Designing a Minibinder Against a Bacterial ACT Domain-Containing Protein

Our target is an ACT domain-containing protein from bacteria, possibly one domain of a longer chain: MKQITIIHQDRPGLLSDISELLGAVGVNIESIEAESVDTTAVITLIVDKYDEALRALTVSPFNAISEDAMVVRVPDKPGELALLMKRFKDANISLRSLVILKHDAGHAFVALSTHNNLESQNLVRDILVG
Our binder is an 83-residue minibinder, and it starts out as: SISEDELFDELVSIFFKNYPDASEDEKEKILKSLKEFAEEYIESGDMSEAANFLSNNLRDLEGLNMTDFLFDLFELLEKIEAS

The predicted pose of the binder on its target:
């Protein structure tokens, strides 16, 4: 089952708004999990119509992260991004992309994509979110 | 502190160290992207915005060692911000 991850500022009605948006385009939510990390909500969705859900979320304020990417939470300190890259460098894993999504309470949420998700997830398991 | 031209020169150095096989057509596009990055970073000082800009503009370059480039980039920007 393909999942969608949403990283968003936590607020009342967030899950209700996501559900309403997907319902309006005929997408059924089969599973929704949410956790709070400081002031940030990490939301994981499984839906009946993955591509339709991803398209609807991508044009919304809820930036969606596809299953092909992973999200990590790293300290927002000098040198921490270079140390993250050094993990992948030392493991000889080539990144496709890096997107810094959000800063919160001294940490940064970073989306990463590689050609080998399983190996990469194992490499960063200690800081993985979602 | 670093000037826009100095930053651009450093970016060119670390990028082509990690992408030595770039074609002439690719080189023109790459140099434009690196110059835009240098301008944006000097203007904003926002490391996150600058890193996202480069990652998005350079993501499909098959010969680029993106991991090593980003490592060198983040080390460079940390040194600049520490000065």
């Amino acid at each position: 089952m393909k999942q969608i991850t949403i990283i968003h500022q936590d607020r009342p009605g967030l899950l209700s708004d996501i559900s309403e948006l997907l319902g309006a385009v005929g997408v059924n939510i089969e599973s929704i999990e949410a956790e709070s990390v400081d002031t940030t909500a990490v939301i994981t969705l499984i839906v009946d119509k993955y591509d339709e859900a991803l398209r609807a979320l991508t044009v919304s304020p809820f930036n969606a992260i596809s299953e092909d990417a992973m999200v990590v939470r790293v300290p927002d300190k000098p040198g921490e991004l270079a140390l993250l890259m050094k993990r992948f460098k030392d493991a000889n894993i080539s990144l496709r992309s890096l997107v810094i999504l959000k800063h919160d309470a001294g940490h940064a949420f970073v989306a990463l994509s590689t050609h080998n998700n399983l190996e990469s997830q194992n490499l960063v398991r200690d800081i993985l979110v979602g | 502190s670093i000037s826009e031209d100095e930053l651009f020169d450093e970016l060119v150095s670390i990028f082509f160290k990690n992408y030595p096989d770039a074609s002439e057509d690719e080189k023109e596009k790459i140099l434009k992207s690196l110059k835009e990055f240098a301008e944006e970073y000097i203007e904003s000082g926002d490391m996150s915005e600058a890193a996202n800009f480069l990652s998005n503009n350079l993501r499909d370059l098959e010969g680029l060692n993106m991991t090593d480039f980003l490592f060198d980039l983040f080390e460079l920007l940390e040194k600049i911000e520490a000065s």

Everything I describe here, structures and binding effects alike, is computed; nothing has been measured. ACT domains are small folds, often found in proteins regulated by amino acids.

Let's look at the site. The target offers a helix carrying P78, G79, L81, A82, M85, K86, F88 and K89, and a strand carrying R96, S97, L98, V99, I100 and, further along, H103. The loop between them adds I93, S94 and L95. So we have a greasy surface with two lysines at one end and exposed backbone along the strand.

The binder meets it with two helices. On helix 4, F74 sits among the target's L81, A82, M85 and L98. F71 lies against A82, M85, K86 and K89, while L70 touches M85 and L98. T67 contacts F88 and K89 and hydrogen-bonds to the backbone of I93 and L95. D68 forms a salt bridge with K89, M66 rests on L95, and E78 touches P78 and hydrogen-bonds to the backbone of G79. On helix 3, S48 reaches I100 and H103, N52 contacts V99 and I100 and bonds to the backbone of I100, and S55 bonds to the backbone of L98. This starting design is our baseline.

Trial 1 is F74D, in the middle of helix 4. Relative to the baseline, F74D greatly weakens the predicted association with the target, so the baseline stays. The phenylalanine had been touching the target's L81, A82, M85 and L98, all nonpolar. With aspartate, the model no longer settles on a trustworthy placement of the binder, so there are no new contacts to read. A likely reason is that a small, charged side chain is a poor match for greasy surroundings.

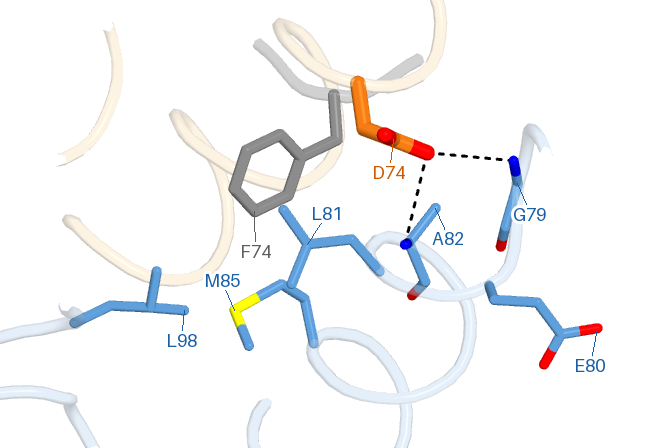
Close-up of F74D, with the old side chain in gray, the new one in orange, and the target's G79, E80, L81, A82, M85 and L98 in blue. The close-ups each come from a single predicted structure, whose polar contacts are dashed; a bond that most other predictions lack is treated as absent in the text.

Trial 2 is F71E, one turn earlier on the same helix. If the binder takes on F71E, its engagement with the target will likely be severely impaired, and the baseline is unchanged. F71 had covered the target's A82, M85, K86 and K89. The glutamate still touches M85 and K86, and it even gains a salt bridge with K89, but contact with A82 goes. Elsewhere, the binder's E78 loses its hydrogen bond to the backbone of G79. The new charge pairing probably doesn't repay the loss of a large nonpolar ring.

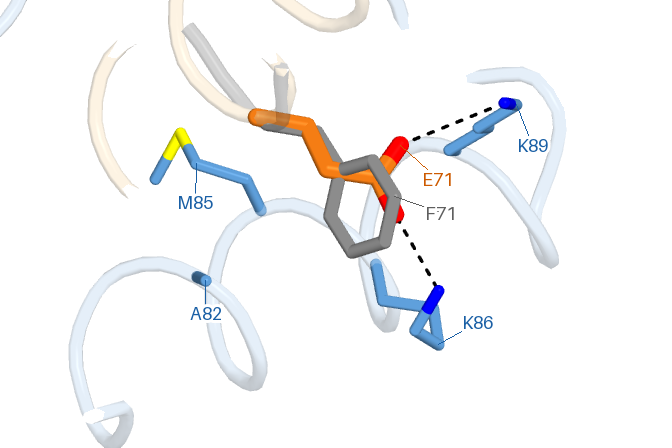
Close-up of F71E, with the target's A82, M85, K86 and K89.

Trial 3 is F74M, back at the first position. For this binder, F74M is predicted to hinder binding badly, so we keep the baseline. The old ring touched the target's L81, A82, M85 and L98; with methionine, the predicted complex is too uncertain to give us reliable contacts. This one is instructive, because methionine is nonpolar too. Greasiness alone doesn't seem to be enough here, and the flat aromatic ring may matter in its own right.

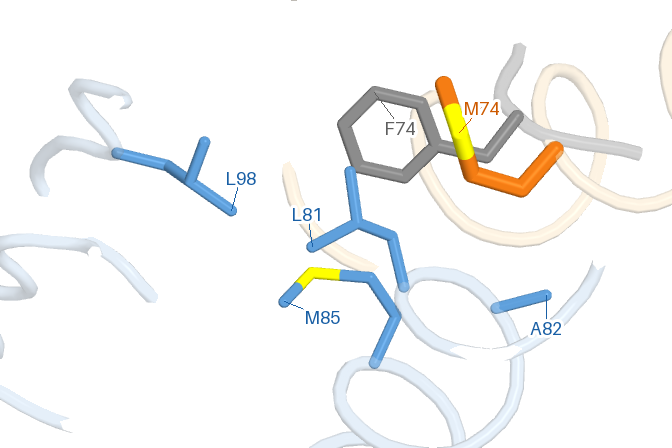
Close-up of F74M, with the target's L81, A82, M85 and L98.

Trial 4 is T67W, near the start of helix 4. Relative to the baseline, T67W is predicted to weaken the association with the target by a large margin, and it isn't carried forward. The threonine had done two jobs: it touched the target's F88 and K89, and it hydrogen-bonded to the backbone of I93 and L95. With tryptophan, no dependable arrangement of the two proteins emerges. The likely problem is size, since a much bulkier side chain has to fit where a small one sat, and it lacks threonine's hydroxyl.

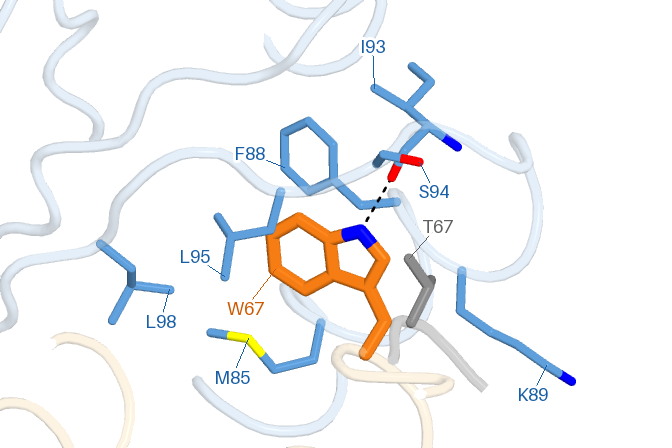
Close-up of T67W, with the target's M85, F88, K89, I93, S94, L95 and L98.

Trial 5 is F74Y, which keeps the ring and adds a hydroxyl. If the binder takes on F74Y, its engagement with the target will likely be impaired, though less drastically than with the aspartate or methionine we have seen here. The baseline stands. Tyrosine still touches the target's L81, A82 and M85 but no longer L98. The binder's M47 and E81 both pick up contact with P78, and that doesn't make up the difference. Perhaps the added polar group sits poorly among nonpolar neighbors.

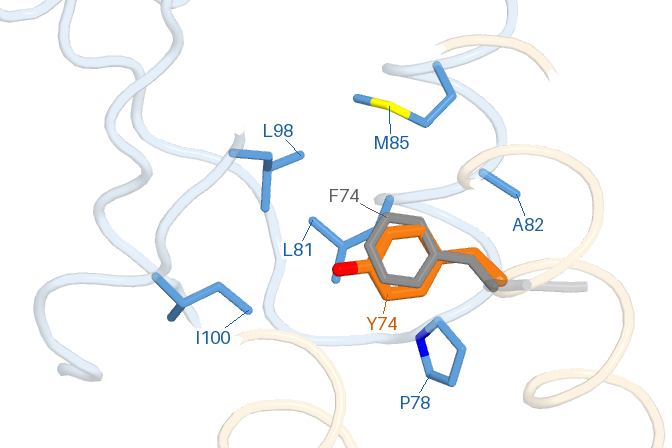
Close-up of F74Y, with the target's P78, L81, A82, M85, L98 and I100.

Trial 6 is F74I, at the same place once more. For this binder, F74I is expected to hinder binding strongly, and the baseline holds. The phenylalanine's contacts with the target's L81, A82, M85 and L98 can't be compared with new ones, because the model gives no firm position for the isoleucine version. Isoleucine is nonpolar but smaller, and it has no ring. That fits the idea that this spot calls for an aromatic side chain.

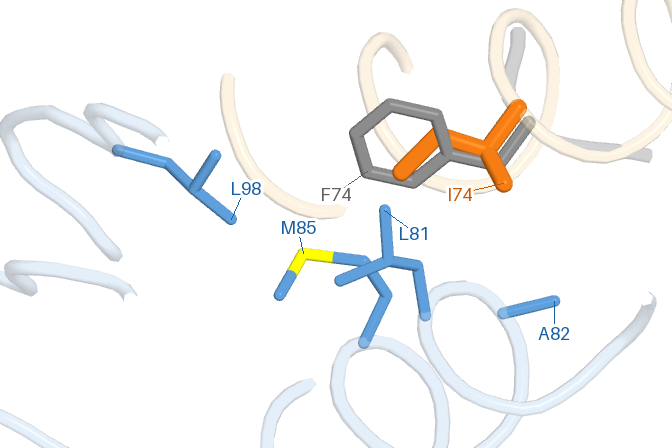
Close-up of F74I, with the target's L81, A82, M85 and L98.

Trial 7 is D60N, in a loop of the binder. Relative to the baseline, D60N leaves the predicted association with the target about the same, so the baseline doesn't change. Neither the aspartate nor the asparagine holds a lasting contact with the target. The mutation removes a negative charge at nearly constant size, and with no partner engaged, there is probably little for it to disturb.

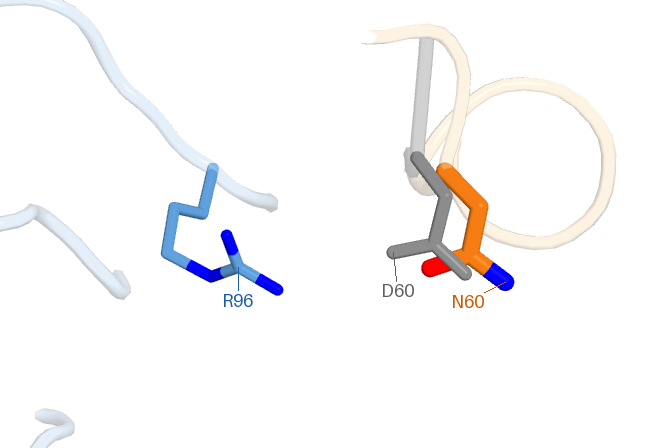
Close-up of D60N, with the target's R96.

Trial 8 is D9K, on helix 1. If the binder takes on D9K, its engagement with the target will likely be preserved, and we go on with the same baseline. This swaps a negative charge for a positive one, which could matter a great deal at an interface. But position 9 has no steady contact with the target before or after, so its distance from the site is the simplest explanation.

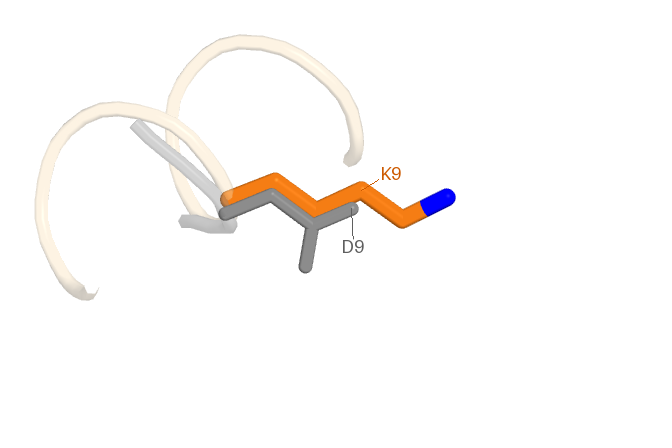
Close-up of D9K, where no target residue is close enough to be drawn.

Trial 9 is E75Q, on helix 4 right beside F74. For this binder, E75Q is predicted to be close to binding-neutral, and the baseline remains. Both side chains only graze the target's A82. The mutation removes a charge and keeps a similar size and shape. One other change appears: the binder's E78 loses its hydrogen bond to the backbone of G79, with no clear predicted penalty.

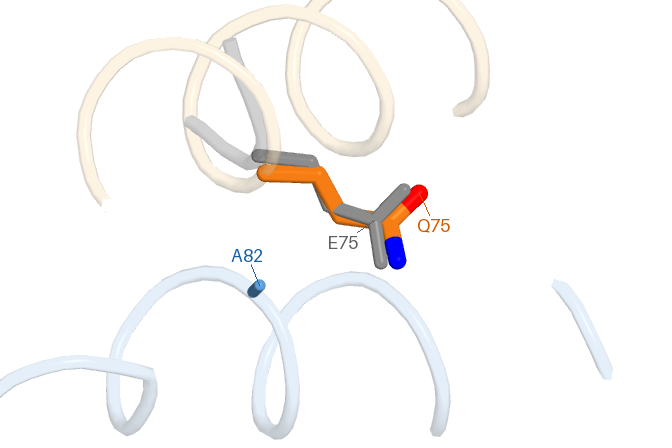
Close-up of E75Q, with the target's A82.

Trial 10 is F71D, a second acid at position 71. Relative to the baseline, F71D is predicted to weaken the association with the target severely, so it is set aside. The phenylalanine's contacts were with the target's A82, M85, K86 and K89. With aspartate, the model can't place the complex with any assurance. Two lysines nearby might seem to invite an acid, yet both acids tried here fare very poorly, probably because each gives up the ring's nonpolar contact.

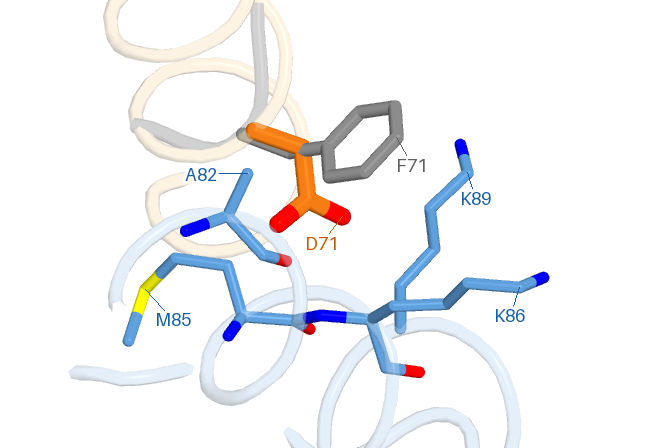
Close-up of F71D, with the variant laid onto the earlier design's pose and the target's A82, M85, K86 and K89 shown.

Trial 11 is N52W, on helix 3. If the binder takes on N52W, its engagement with the target will likely be impaired, and the baseline stays put. The asparagine touched the target's V99 and I100 and hydrogen-bonded to the backbone of I100. The tryptophan touches only V99, and that bond is gone. Around it, the binder's M47 gains P78 and L81, S48 gains packing against H103, and E78 loses its bond to G79. The likely cost is replacing a compact polar side chain with a bulky one that can't keep the bond to I100.

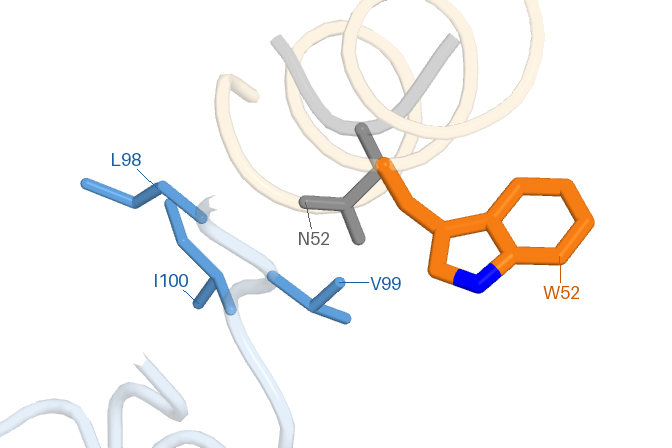
Close-up of N52W, with the target's L98, V99 and I100.

Trial 12 is T67S, a much smaller change than the tryptophan. For this binder, T67S is predicted to hinder binding, and the baseline is kept. Serine holds on to both hydrogen bonds, to the backbone of the target's I93 and L95, and it still touches F88. What disappears is the contact with K89. Serine is threonine without its methyl group, so that small nonpolar piece appears to be worth having.

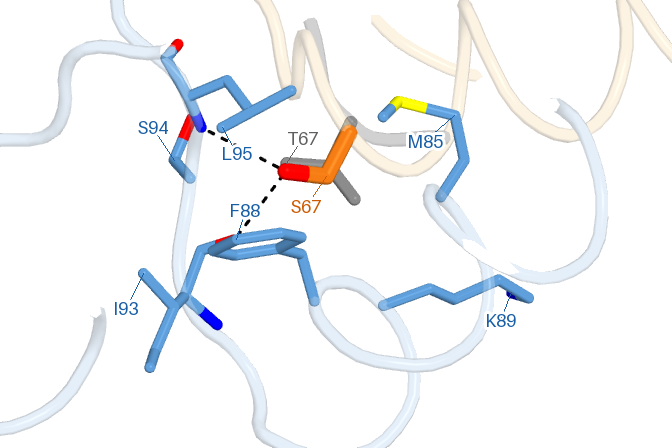
Close-up of T67S, with the target's M85, F88, K89, I93, S94 and L95.

Trial 13 is L70F, on helix 4 next to F71. Relative to the baseline, L70F is predicted to strengthen the association with the target, and it becomes the new baseline. The contacts don't explain this. Leucine touched the target's M85 and L98, while phenylalanine is listed against M85 alone. A larger aromatic side chain may simply suit this nonpolar area better, but that is a guess.

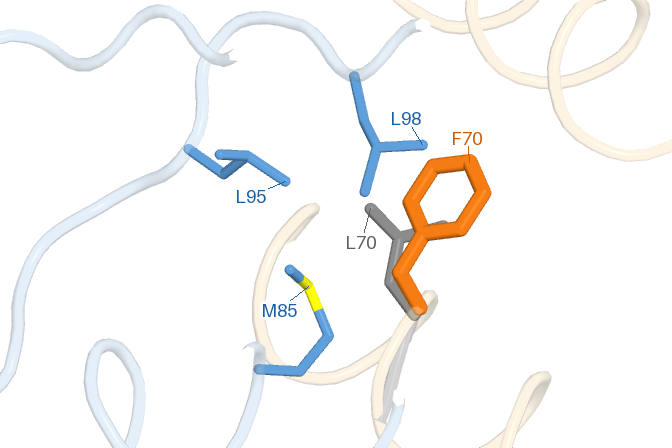
Close-up of L70F, with the target's M85, L95 and L98.

Trial 14 is A51V, on helix 3, added to the design that already carries L70F. If the binder takes on A51V, its engagement with the target will likely be enhanced, so the baseline now holds both mutations. The alanine only brushed the target's I100, whereas the valine makes solid contact with it. The binder's L77 and E81 also gain contact with P78. A slightly larger nonpolar side chain meeting an isoleucine is a plausible reason for the gain.

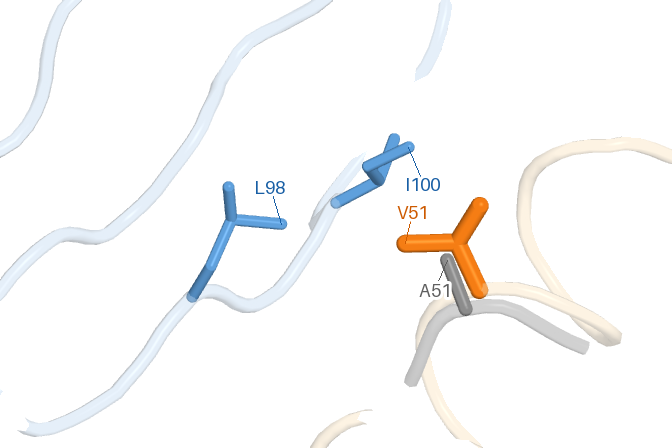
Close-up of A51V, with the target's L98 and I100.

Trial 15 is E40M, on helix 2. For this binder, E40M is predicted to be roughly binding-neutral, and the baseline is as before. A charged side chain becomes a nonpolar one, but neither has a stable contact with the target. As at position 9, the mutation probably lies too far from the site to matter.

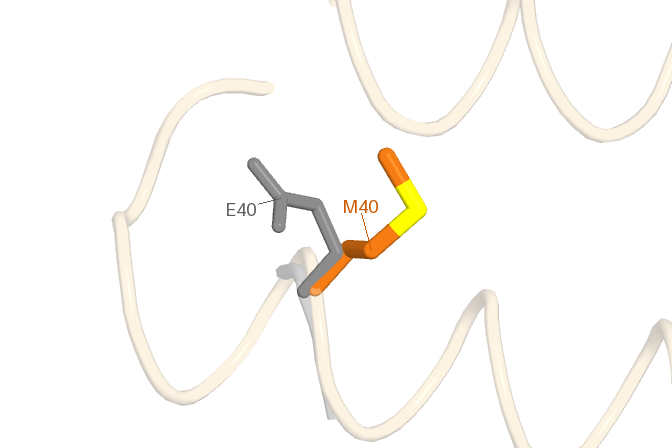
Close-up of E40M, where no target residue is close enough to be drawn.

Trial 16 is E78I, toward the end of helix 4. Relative to the baseline, E78I is predicted to weaken the association with the target, and it is not kept. Both side chains touch the target's P78 and G79, but the isoleucine can't make the glutamate's hydrogen bond to the backbone of G79. It's tempting to blame that bond, yet E75Q lost it too, at no clear cost. So the missing bond may contribute, but the contacts don't settle the matter.

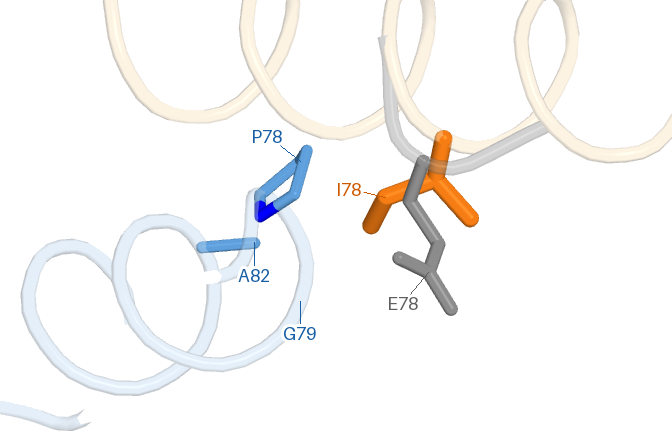
Close-up of E78I, with the target's P78, G79 and A82.

Trial 17 is E75Q again, now tested with L70F and A51V in place. If the binder takes on E75Q, its engagement with the target will likely be preserved, just as in the earlier background, and the baseline doesn't move. Glutamate and glutamine both make only marginal contact with the target's A82, and E78 again loses its bond to the backbone of G79. The charge at position 75 seems to matter little either way.

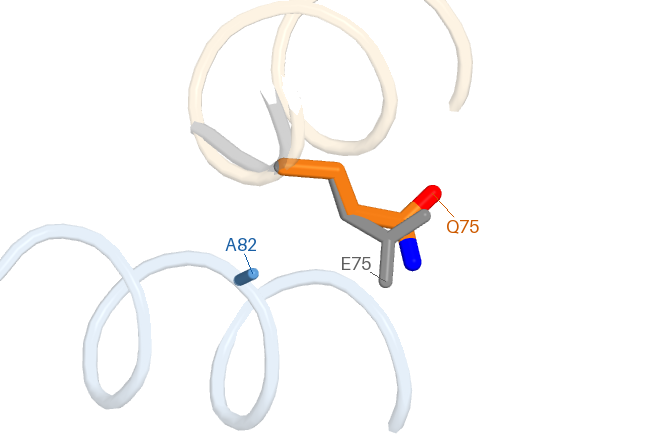
Close-up of E75Q in the later background, with the target's A82.

Trial 18 is F16E, on helix 1. For this binder, F16E is predicted to make little difference to binding, so the baseline stands. Losing a phenylalanine was very costly at positions 71 and 74, but this one has no steady contact with the target, and neither does the glutamate that replaces it. An aromatic ring appears to help binding only where it meets the partner.

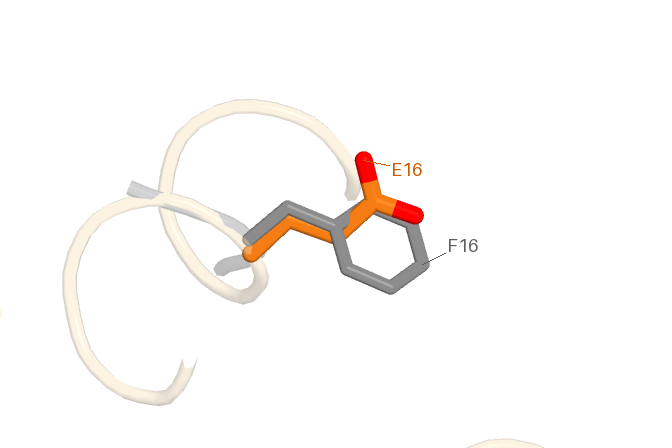
Close-up of F16E, where no target residue is close enough to be drawn.

That leaves the design with L70F and A51V as the overall best, predicted to bind far better than the starting design: SISEDELFDELVSIFFKNYPDASEDEKEKILKSLKEFAEEYIESGDMSEAVNFLSNNLRDLEGLNMTDFFFDLFELLEKIEAS

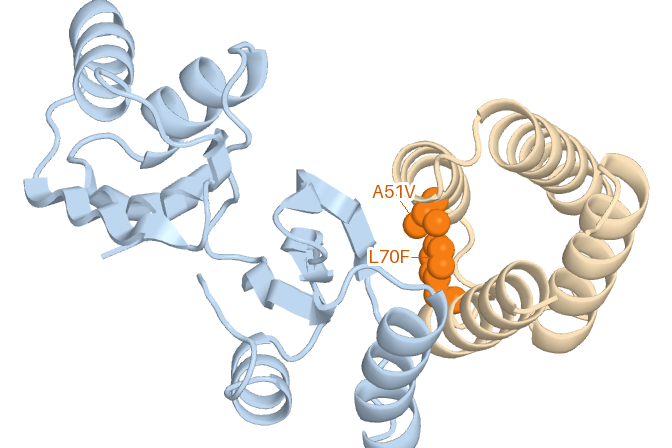
The whole final complex, with the target in pale blue, the binder in pale orange, and the side chains that differ from the start as orange spheres.

So what does this target want from a binder? The predictions favor a nonpolar, aromatic face on helix 4. Position 74 carries much of it: phenylalanine beats aspartate, methionine, isoleucine and even tyrosine against the target's L81, A82, M85 and L98. Position 71 also favors phenylalanine, and acids are best avoided there despite the nearby lysines. At position 70, phenylalanine is preferred to leucine, for reasons the contacts leave open.

Beside that face, the predictions favor small polar side chains that reach the target's backbone. Threonine suits position 67, where serine falls short and tryptophan does far worse. Asparagine suits position 52, where tryptophan costs the bond to I100. At position 51, valine is favored over alanine, though we have seen it only alongside L70F. Glutamate is preferred to isoleucine at position 78, but how much its bond to G79 matters remains uncertain.

Finally, the mutations tried at positions 9, 16, 40 and 60, away from steady contact, change little, and neither does E75Q at the margin. For this target, the predictions favor spending effort where the two helices touch it: keep the rings, keep the compact polar groups, and avoid putting charge or excess bulk in their place.